# Designing a minibinder against NusB

A tyrosine on one helix of NusB lies amid the site studied here, with leucine, isoleucine and phenylalanine side chains nearby and polar loops at the margins. The target is the transcription antitermination protein NusB from Betaproteobacteria, and the binder was an 82-residue miniprotein. No assay was run: a model computed every structure and decided every outcome.

Target sequence: MSEPTNTLRPSRTGPGARKTTSKSGRSRAREFVLQALYQHLVGGNSAEAIDAFTRDLSGFHKADAAHYSAVLHGCINTAADLDALITPLLDRKLAEISPIEHAAMWIGAFEFQHCADVPWRVVLNECIELAKEFGGTDGHKYVNGVLGGLAPQLRAAEVAADQGR

Starting binder sequence: MDELKELAIRIFGKEVSELSASERLELLDALSDVFSEESREAVKRIREKNAGKSERDNKEIDFEITRFLFKYHRRIIEYLKR

Co-folded model of the target and the binder:
Amino acid sequence: MSEPTNTLRPSRTGPGARKTTSKSGRSRAREFVLQALYQHLVGGNSAEAIDAFTRDLSGFHKADAAHYSAVLHGCINTAADLDALITPLLDRKLAEISPIEHAAMWIGAFEFQHCADVPWRVVLNECIELAKEFGGTDGHKYVNGVLGGLAPQLRAAEVAADQGR
Amino acid sequence: MDELKELAIRIFGKEVSELSASERLELLDALSDVFSEESREAVKRIREKNAGKSERDNKEIDFEITRFLFKYHRRIIEYLKR
């Protein structure tokens, strides 16, 4: 099993124990994107209508609105391209993939391509967690397999650096 | 897979575009009978909010339905497999 083993040194001193913080603004953004993409995939709603609906939901103000907007509209606007990246890695037809797993894979692929400031392992783990929370029983394993296969393709230098270290 | 389409066919034998506003709300009733008391409460609230709406409001009703389907997605998948 591979995992990032970078030793993070907490502040050397300081009597305060680091407290577990609440979910990040980007993690919240991804949940809203996932819900919005689900409504797009299942109901066929436009990005504009879904965005307006989503921004009016309770708790949206805690999300990273810029990240939410970029990923939501990016996924819908480049859906054909994202599906072209994903489809070769599937073991079944795209139409047979659950909308939750499909949306999680869109988020991951888009962030791999366009959100270089987010480390590839963070993108992967966040999308796996989305599938665990909202998807089918084993959907997160499927998301892990597909996005794990895309990472060396879309983040080659970053992935190689992690494996060499 | 379009779960709303599958449900419309399973419950009414119709495409989503063929459902009246009343049938859209009845779709939620059928699902609430399968799932749980919590889901019945959620459906009751949705029906009350959308009471008296017509087909011109179908888009708003579909937003409520698809959000409900998202919240109960795991159970919807299990239901559709049966």
């Amino acid at each position: 099993m591979s995992e990032p083993t970078n030793t993070l040194r907490p502040s050397r001193t300081g009597p305060g124990a680091r407290k577990t913080t609440s979910k990040s603004g980007r993690s919240r953004a991804r949940e809203f994107v996932l819900q919005a993409l689900y409504q797009h995939l299942v109901g066929g709603n436009s990005a504009e209508a879904i965005d307006a609906f989503t921004r009016d939901l309770s708790g949206f103000h805690k999300a990273d609105a810029a990240h939410y907007s970029a990923v939501l509209h990016g996924c819908i606007n480049t859906a054909a391209d994202l599906d072209a990246l994903i489809t070769p890695l599937l073991d079944r037809k795209l139409a047979e993939i659950s909308p939750i797993e499909h949306a999680a894979m869109w988020i991951g692929a888009f962030e791999f391509q366009h959100c270089a400031d987010v480390p590839w392992r963070v993108v992967l783990n966040e999308c796996i967690e989305l599938a665990k929370e909202f998807g089918g029983t084993d959907g997160h394993k499927y998301v892990n397999g597909v996005l794990g296969g895309l990472a060396p393709q879309l983040r080659a230098a970053e992935v190689a650096a992690d494996q060499g270290r | 897979m379009d779960e709303l389409k599958e449900l419309a066919i399973r419950i009414f034998g119709k495409e989503v575009s063929e459902l009246s506003a009343s049938e859209r709300l009845e779709l939620l009733d059928a699902l609430s009978d399968v799932f749980s008391e919590e889901s019945r409460e959620a459906v009751k609230r949705i029906r009350e909010k959308n009471a008296g709406k017509s087909e011109r409001d179908n888009k708003e009703i579909d937003f409520e339905i698809t959000r409900f389907l998202f919240k109960y997605h795991r159970r919807i998948i299990e239901y559709l497999k049966r």

The binder initially met the target through its N-terminus and one face of its fourth helix. Substitutions always refer to the binder, and each variant was made from, and compared with, the best design so far.

## The surface around the target's Tyr38

E3Y, in the binder's first helix, was predicted to bind worse. The glutamate had hydrogen-bonded to the target's Tyr38 and rested against both that ring and Pro99, whereas tyrosine kept only Pro99. Hydrogen bonds from the binder's Thr66 and His73 also disappeared, suggesting that the bulky ring disturbed its surroundings.

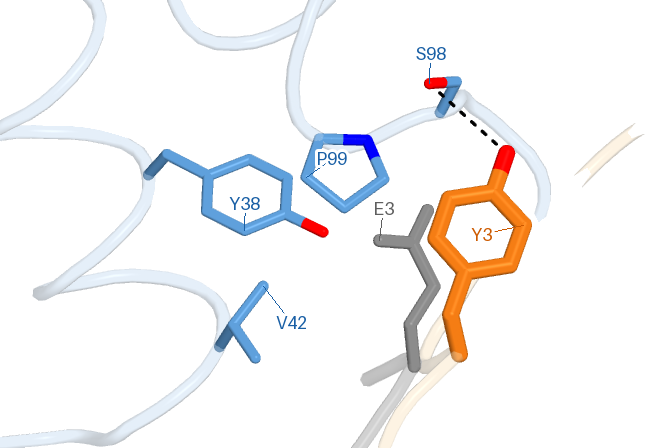
E3Y near the target's Tyr38 and Pro99, with the old side chain gray, the new one orange and target residues blue. The close-ups each come from a single predicted structure, whose polar contacts are dashed; only those that persist from model to model count as bonds in the text.

Combining K59Y, F63Y and R74D in the fourth helix brought a large predicted loss. Lys59 had only grazed the target, but Phe63 had lain against its Ile50 and Phe53, and Arg74 had hydrogen-bonded to the backbone of its Lys132 and Gly135. The model could not place this variant reliably, and no single substitution could be blamed.

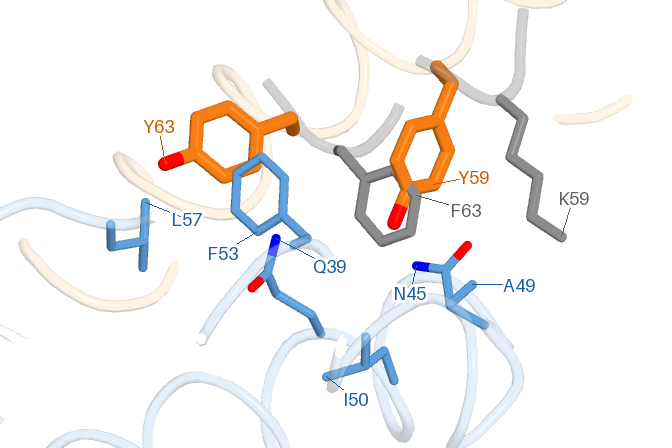
F63Y and K59Y, laid onto the earlier pose, near the target's Asn45, Ile50 and Phe53.

F63I, L69N and F70M together also came out far behind in the prediction, with no dependable binding mode. The binder's Leu69 had covered the target's Tyr38, while Phe70 had filled a pocket formed by Leu34, Gln35, Tyr38, Ile100 and Phe134. Removing two aromatic rings and making the leucine polar probably stripped away too much hydrophobic contact.

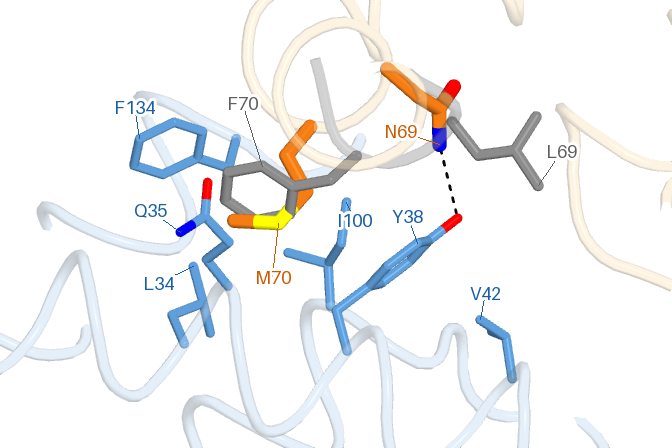
F70M and L69N beside the target's Leu34, Tyr38, Ile100 and Phe134.

## The hydrophobic pocket and the adjoining loop

With F70Y alone, the binder was less likely to bind, by the model. Tyrosine touched the same pocket residues, but the binder's Arg67 left the target's Phe53, and His73 lost its hydrogen bond to the Phe134 backbone. A largely nonpolar pocket may accommodate the added hydroxyl poorly.

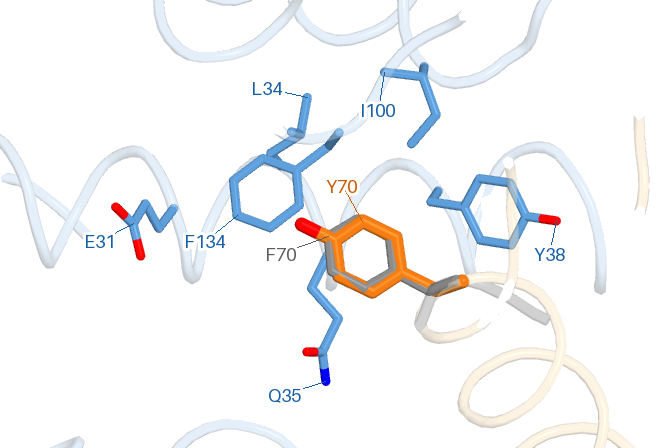
F70Y among the target's Leu34, Gln35, Tyr38, Ile100 and Phe134.

F70T was expected to hurt greatly, and its position on the target was uncertain. Threonine is short, branched and partly polar, so it presumably left empty much of the space the ring had filled.

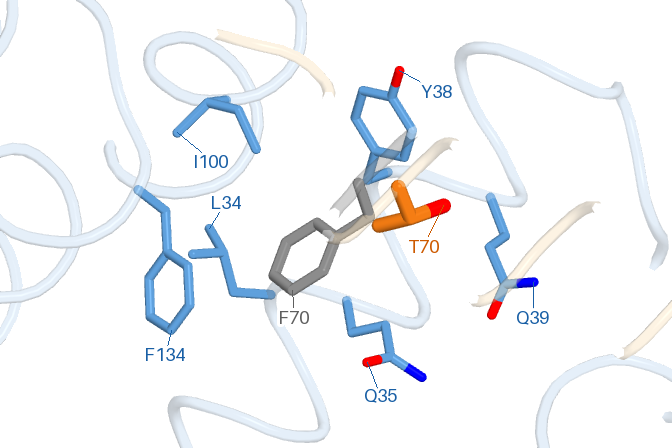
F70T, laid onto the earlier pose, near the target's Leu34, Tyr38 and Phe134.

The variant carrying R67Y, H73F and R74E was predicted to bind far worse and had no reliable placement. Arg67 had lain along the target's Phe53 and Leu57, and His73 against Tyr38 and Ile100. Neither phenylalanine at 73 nor glutamate at 74 can donate the side-chain hydrogen bonds of the original residues, although the individual effects remained unresolved.

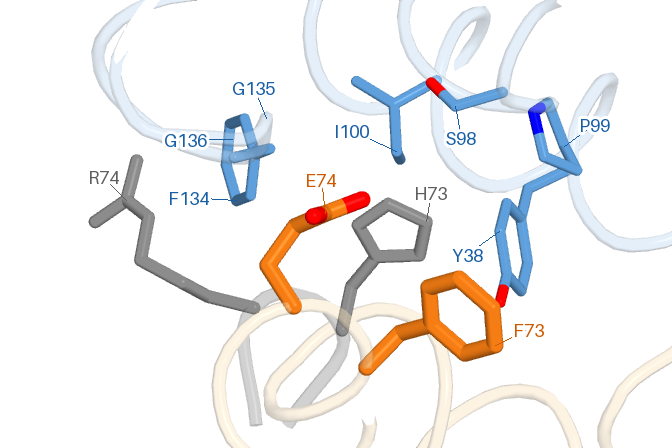
R74E and H73F near the target's Tyr38, Ile100, Phe134 and Gly135.

R74M by itself produced a large predicted loss, again leaving the complex ill defined. Methionine keeps much of arginine's length but lacks its charge and hydrogen-bond donors. The target backbone around Lys132 and Gly135, where a helix ends in a loop, therefore appeared to need a polar partner for its carbonyls.

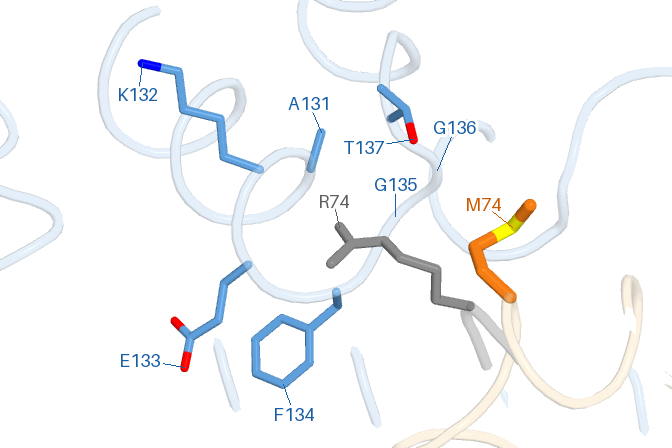
R74M beside the target's Lys132, Phe134 and Gly135.

K59E, F63A and R74D together fell far behind in the prediction, and the model settled on no clear arrangement. Alanine removed the ring facing the target's Ile50 and Phe53, while aspartate offered a short, negative side chain to backbone carbonyls. The latter might have sufficed, given R74M, but was not tested alone.

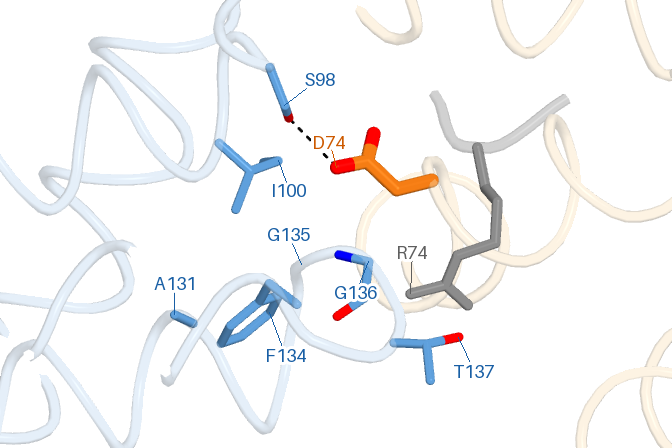
R74D near the target's Phe134, Gly135 and Gly136.

F70N made binding far less likely, by the model, which could not position the binder with confidence. Like threonine, asparagine probably supplied too little bulk and too much polarity for the pocket. None of these variants had been carried forward.

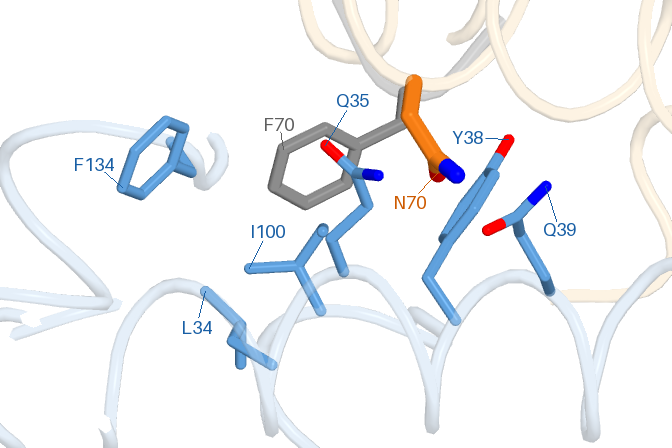
F70N, laid onto the earlier pose, near the target's Leu34, Tyr38 and Ile100.

## The rim from the target's Val42 to Phe53

D2N, in the binder's N-terminal loop, was predicted to bind better. Aspartate had simply rested against the target's Val42; asparagine kept that contact and added a hydrogen bond to its backbone. An amide can donate to a carbonyl where a carboxylate cannot, which plausibly explains the gain. This became the best design so far.

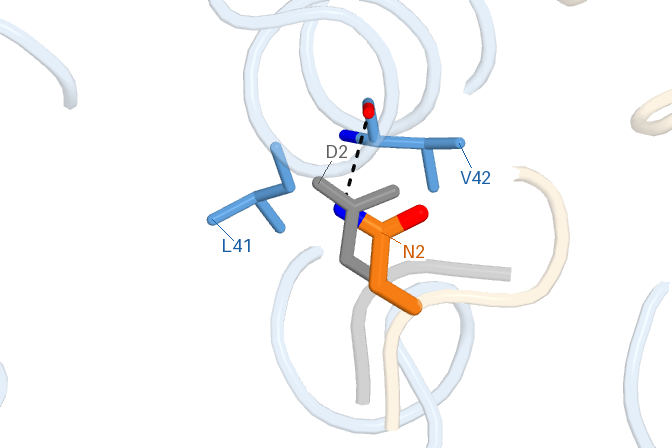
D2N beside the target's Leu41 and Val42.

F63Y, now tried alone, left predicted binding about the same and was not kept. Tyrosine preserved the backbone hydrogen bond to the target's Gln39 and the contacts with Ile50 and Phe53, gaining contact with Gln39 while leaving Asn45 and Ala49. This patch seemed to tolerate a hydroxyl, so the earlier loss with K59Y and R74D probably owed more to those partners.

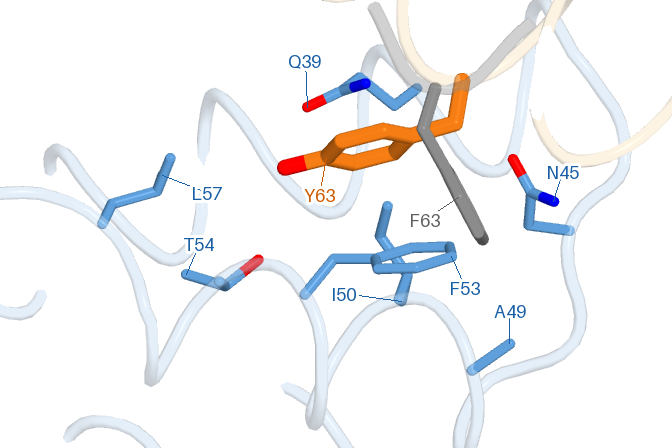
F63Y among the target's Gln39, Ile50 and Phe53.

K59P came out ahead in the prediction and was retained alongside D2N. Lysine had made no lasting contact, whereas proline lay against the target's Phe53 and formed a backbone hydrogen bond to Asn45. The binder's Glu60 also reached Phe53, and Asp62 bonded to the backbone of Gly44 and Asn45, although Glu3 and Phe63 gave up some contacts. Proline's compact ring may suit the aromatic surface while reshaping this stretch of helix.

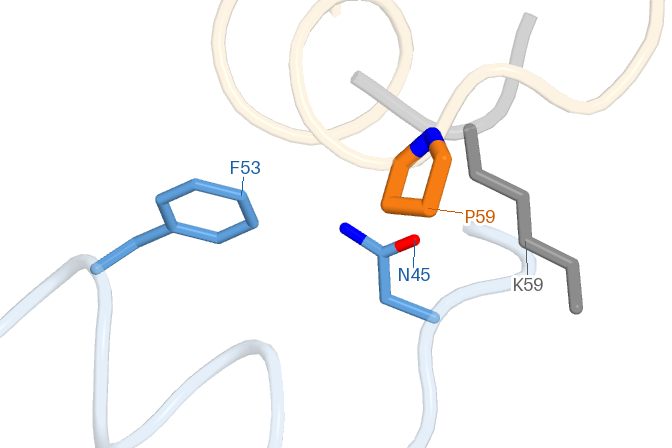
K59P near the target's Asn45 and Phe53.

L4G, F63A and E78I in combination were expected to hurt substantially. Alanine at 63 still met the target's Phe53 but lost the ring's packing against Gln39 and Leu57, while positions 4 and 78 made little or no contact before or after. The binder shifted, breaking hydrogen bonds from its Met1 and Asn2. The missing ring was a plausible cause, but glycine might also have loosened the first helix.

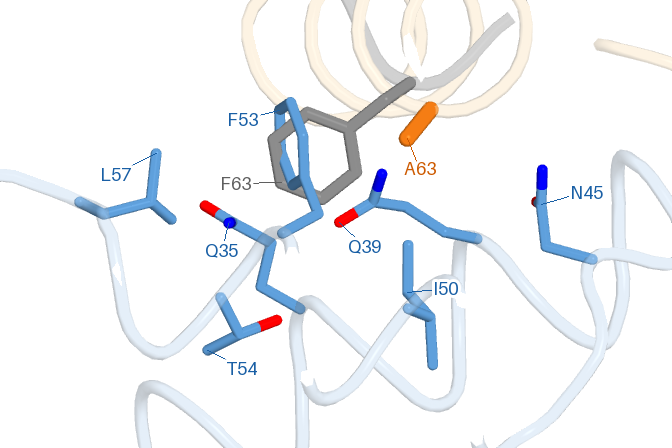
F63A facing the target's Gln39, Phe53 and Leu57.

For D62N, the outcome was a predicted loss. Aspartate had hydrogen-bonded to the backbone of the target's Gly44 and Asn45, a natural role for a carboxylate facing loop amides, whereas asparagine only brushed Asn45. The binder moved, exchanging N-terminal hydrogen bonds for contacts from its Val16 and Ser17 to the target's Val42 and Gly43. In this background, the exchange apparently did not compensate.

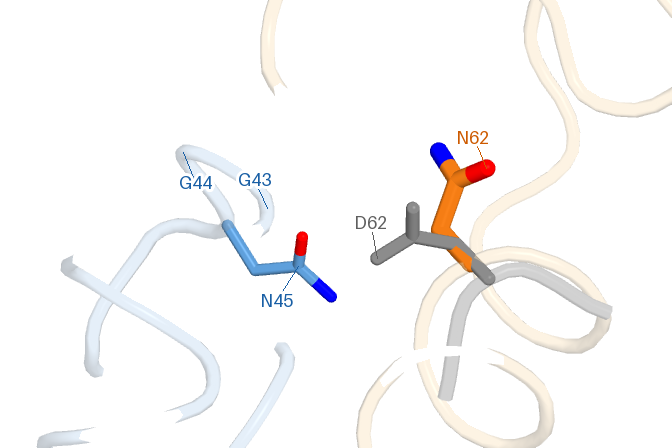
D62N beside the target's Gly43, Gly44 and Asn45.

## The pocket floor and the periphery

F70L was predicted to bind far worse. Leucine stayed in the pocket but no longer reached the target's Leu34, and the binder's Asp62 and His73 lost hydrogen bonds to Asn45 and Ser98, respectively. Hydrophobicity alone thus seemed insufficient without the reach and flat shape of phenylalanine.

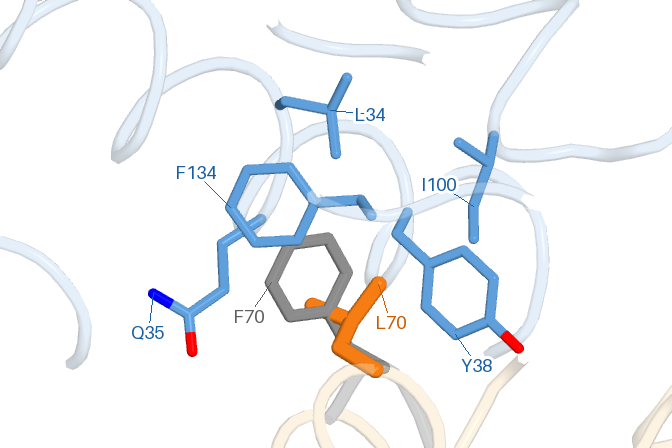
F70L among the target's Leu34, Tyr38, Ile100 and Phe134.

E18K, in a binder loop, came out behind in the prediction. Neither side chain touched the target consistently, and the binder's Glu3 and Leu4 actually gained contacts, so the contacts did not explain the result.

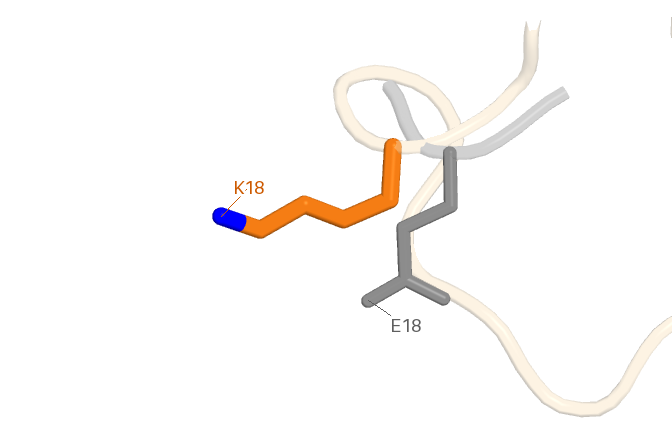
E18K, with no target residue close enough to be drawn.

N50Y, D62N and Y72Q together gave a predicted gain and were kept. Positions 50 and 72, in the binder's third and fourth helices, had no persistent target contact before or after, and Asn62 again surrendered the loop hydrogen bonds. The binder shifted: Met1 lost its backbone bonds, Asn2 moved from the target's Val42 to Glu96, and Val16 and Ser17 engaged Val42. Because D62N alone had been unfavorable, N50Y, Y72Q or both may have supported the new arrangement indirectly, but their roles were not separated.

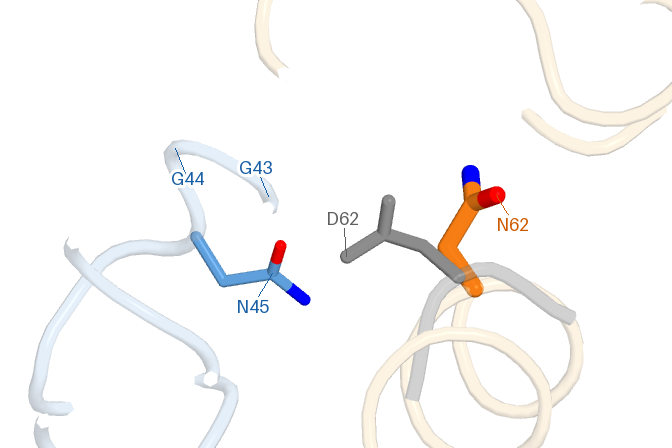
D62N, in the variant also carrying N50Y and Y72Q, near the target's Gly43, Gly44 and Asn45.

## The interface as a whole

That variant was the best overall, carrying D2N, N50Y, K59P, D62N and Y72Q. It was predicted to bind far better than the starting design, with a confidently modelled interface.

Final binder sequence: MNELKELAIRIFGKEVSELSASERLELLDALSDVFSEESREAVKRIREKYAGKSERDNPEINFEITRFLFKQHRRIIEYLKR

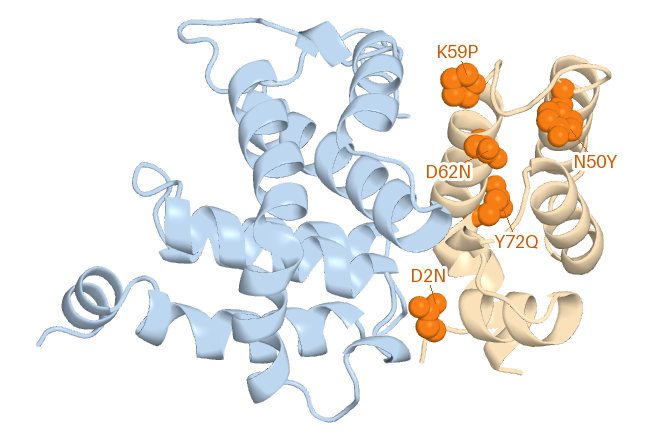
The final complex, with the target pale blue, the binder pale orange and side chains that differ from the start as orange spheres.

The predictions favored a binder built around Phe70, filling the target's pocket between Leu34, Tyr38, Ile100 and Phe134, and Arg74, donating hydrogen bonds to the backbone from Lys132 to Gly135. An aromatic ring at binder position 63 suited the Ile50 and Phe53 patch, with proline at 59 beside it. The binder's Leu69 and His73 covered Tyr38, and Thr66 and Arg67 bonded to Gln39 and Gln35, although none of these was varied alone. At the rim, asparagine was preferred to aspartate at position 2, while the choice at 62 depended on the rest of the binder. The predictions argued against smaller or more polar residues at 70, against removing the donors at 74, and against tyrosine at 3 or lysine at 18.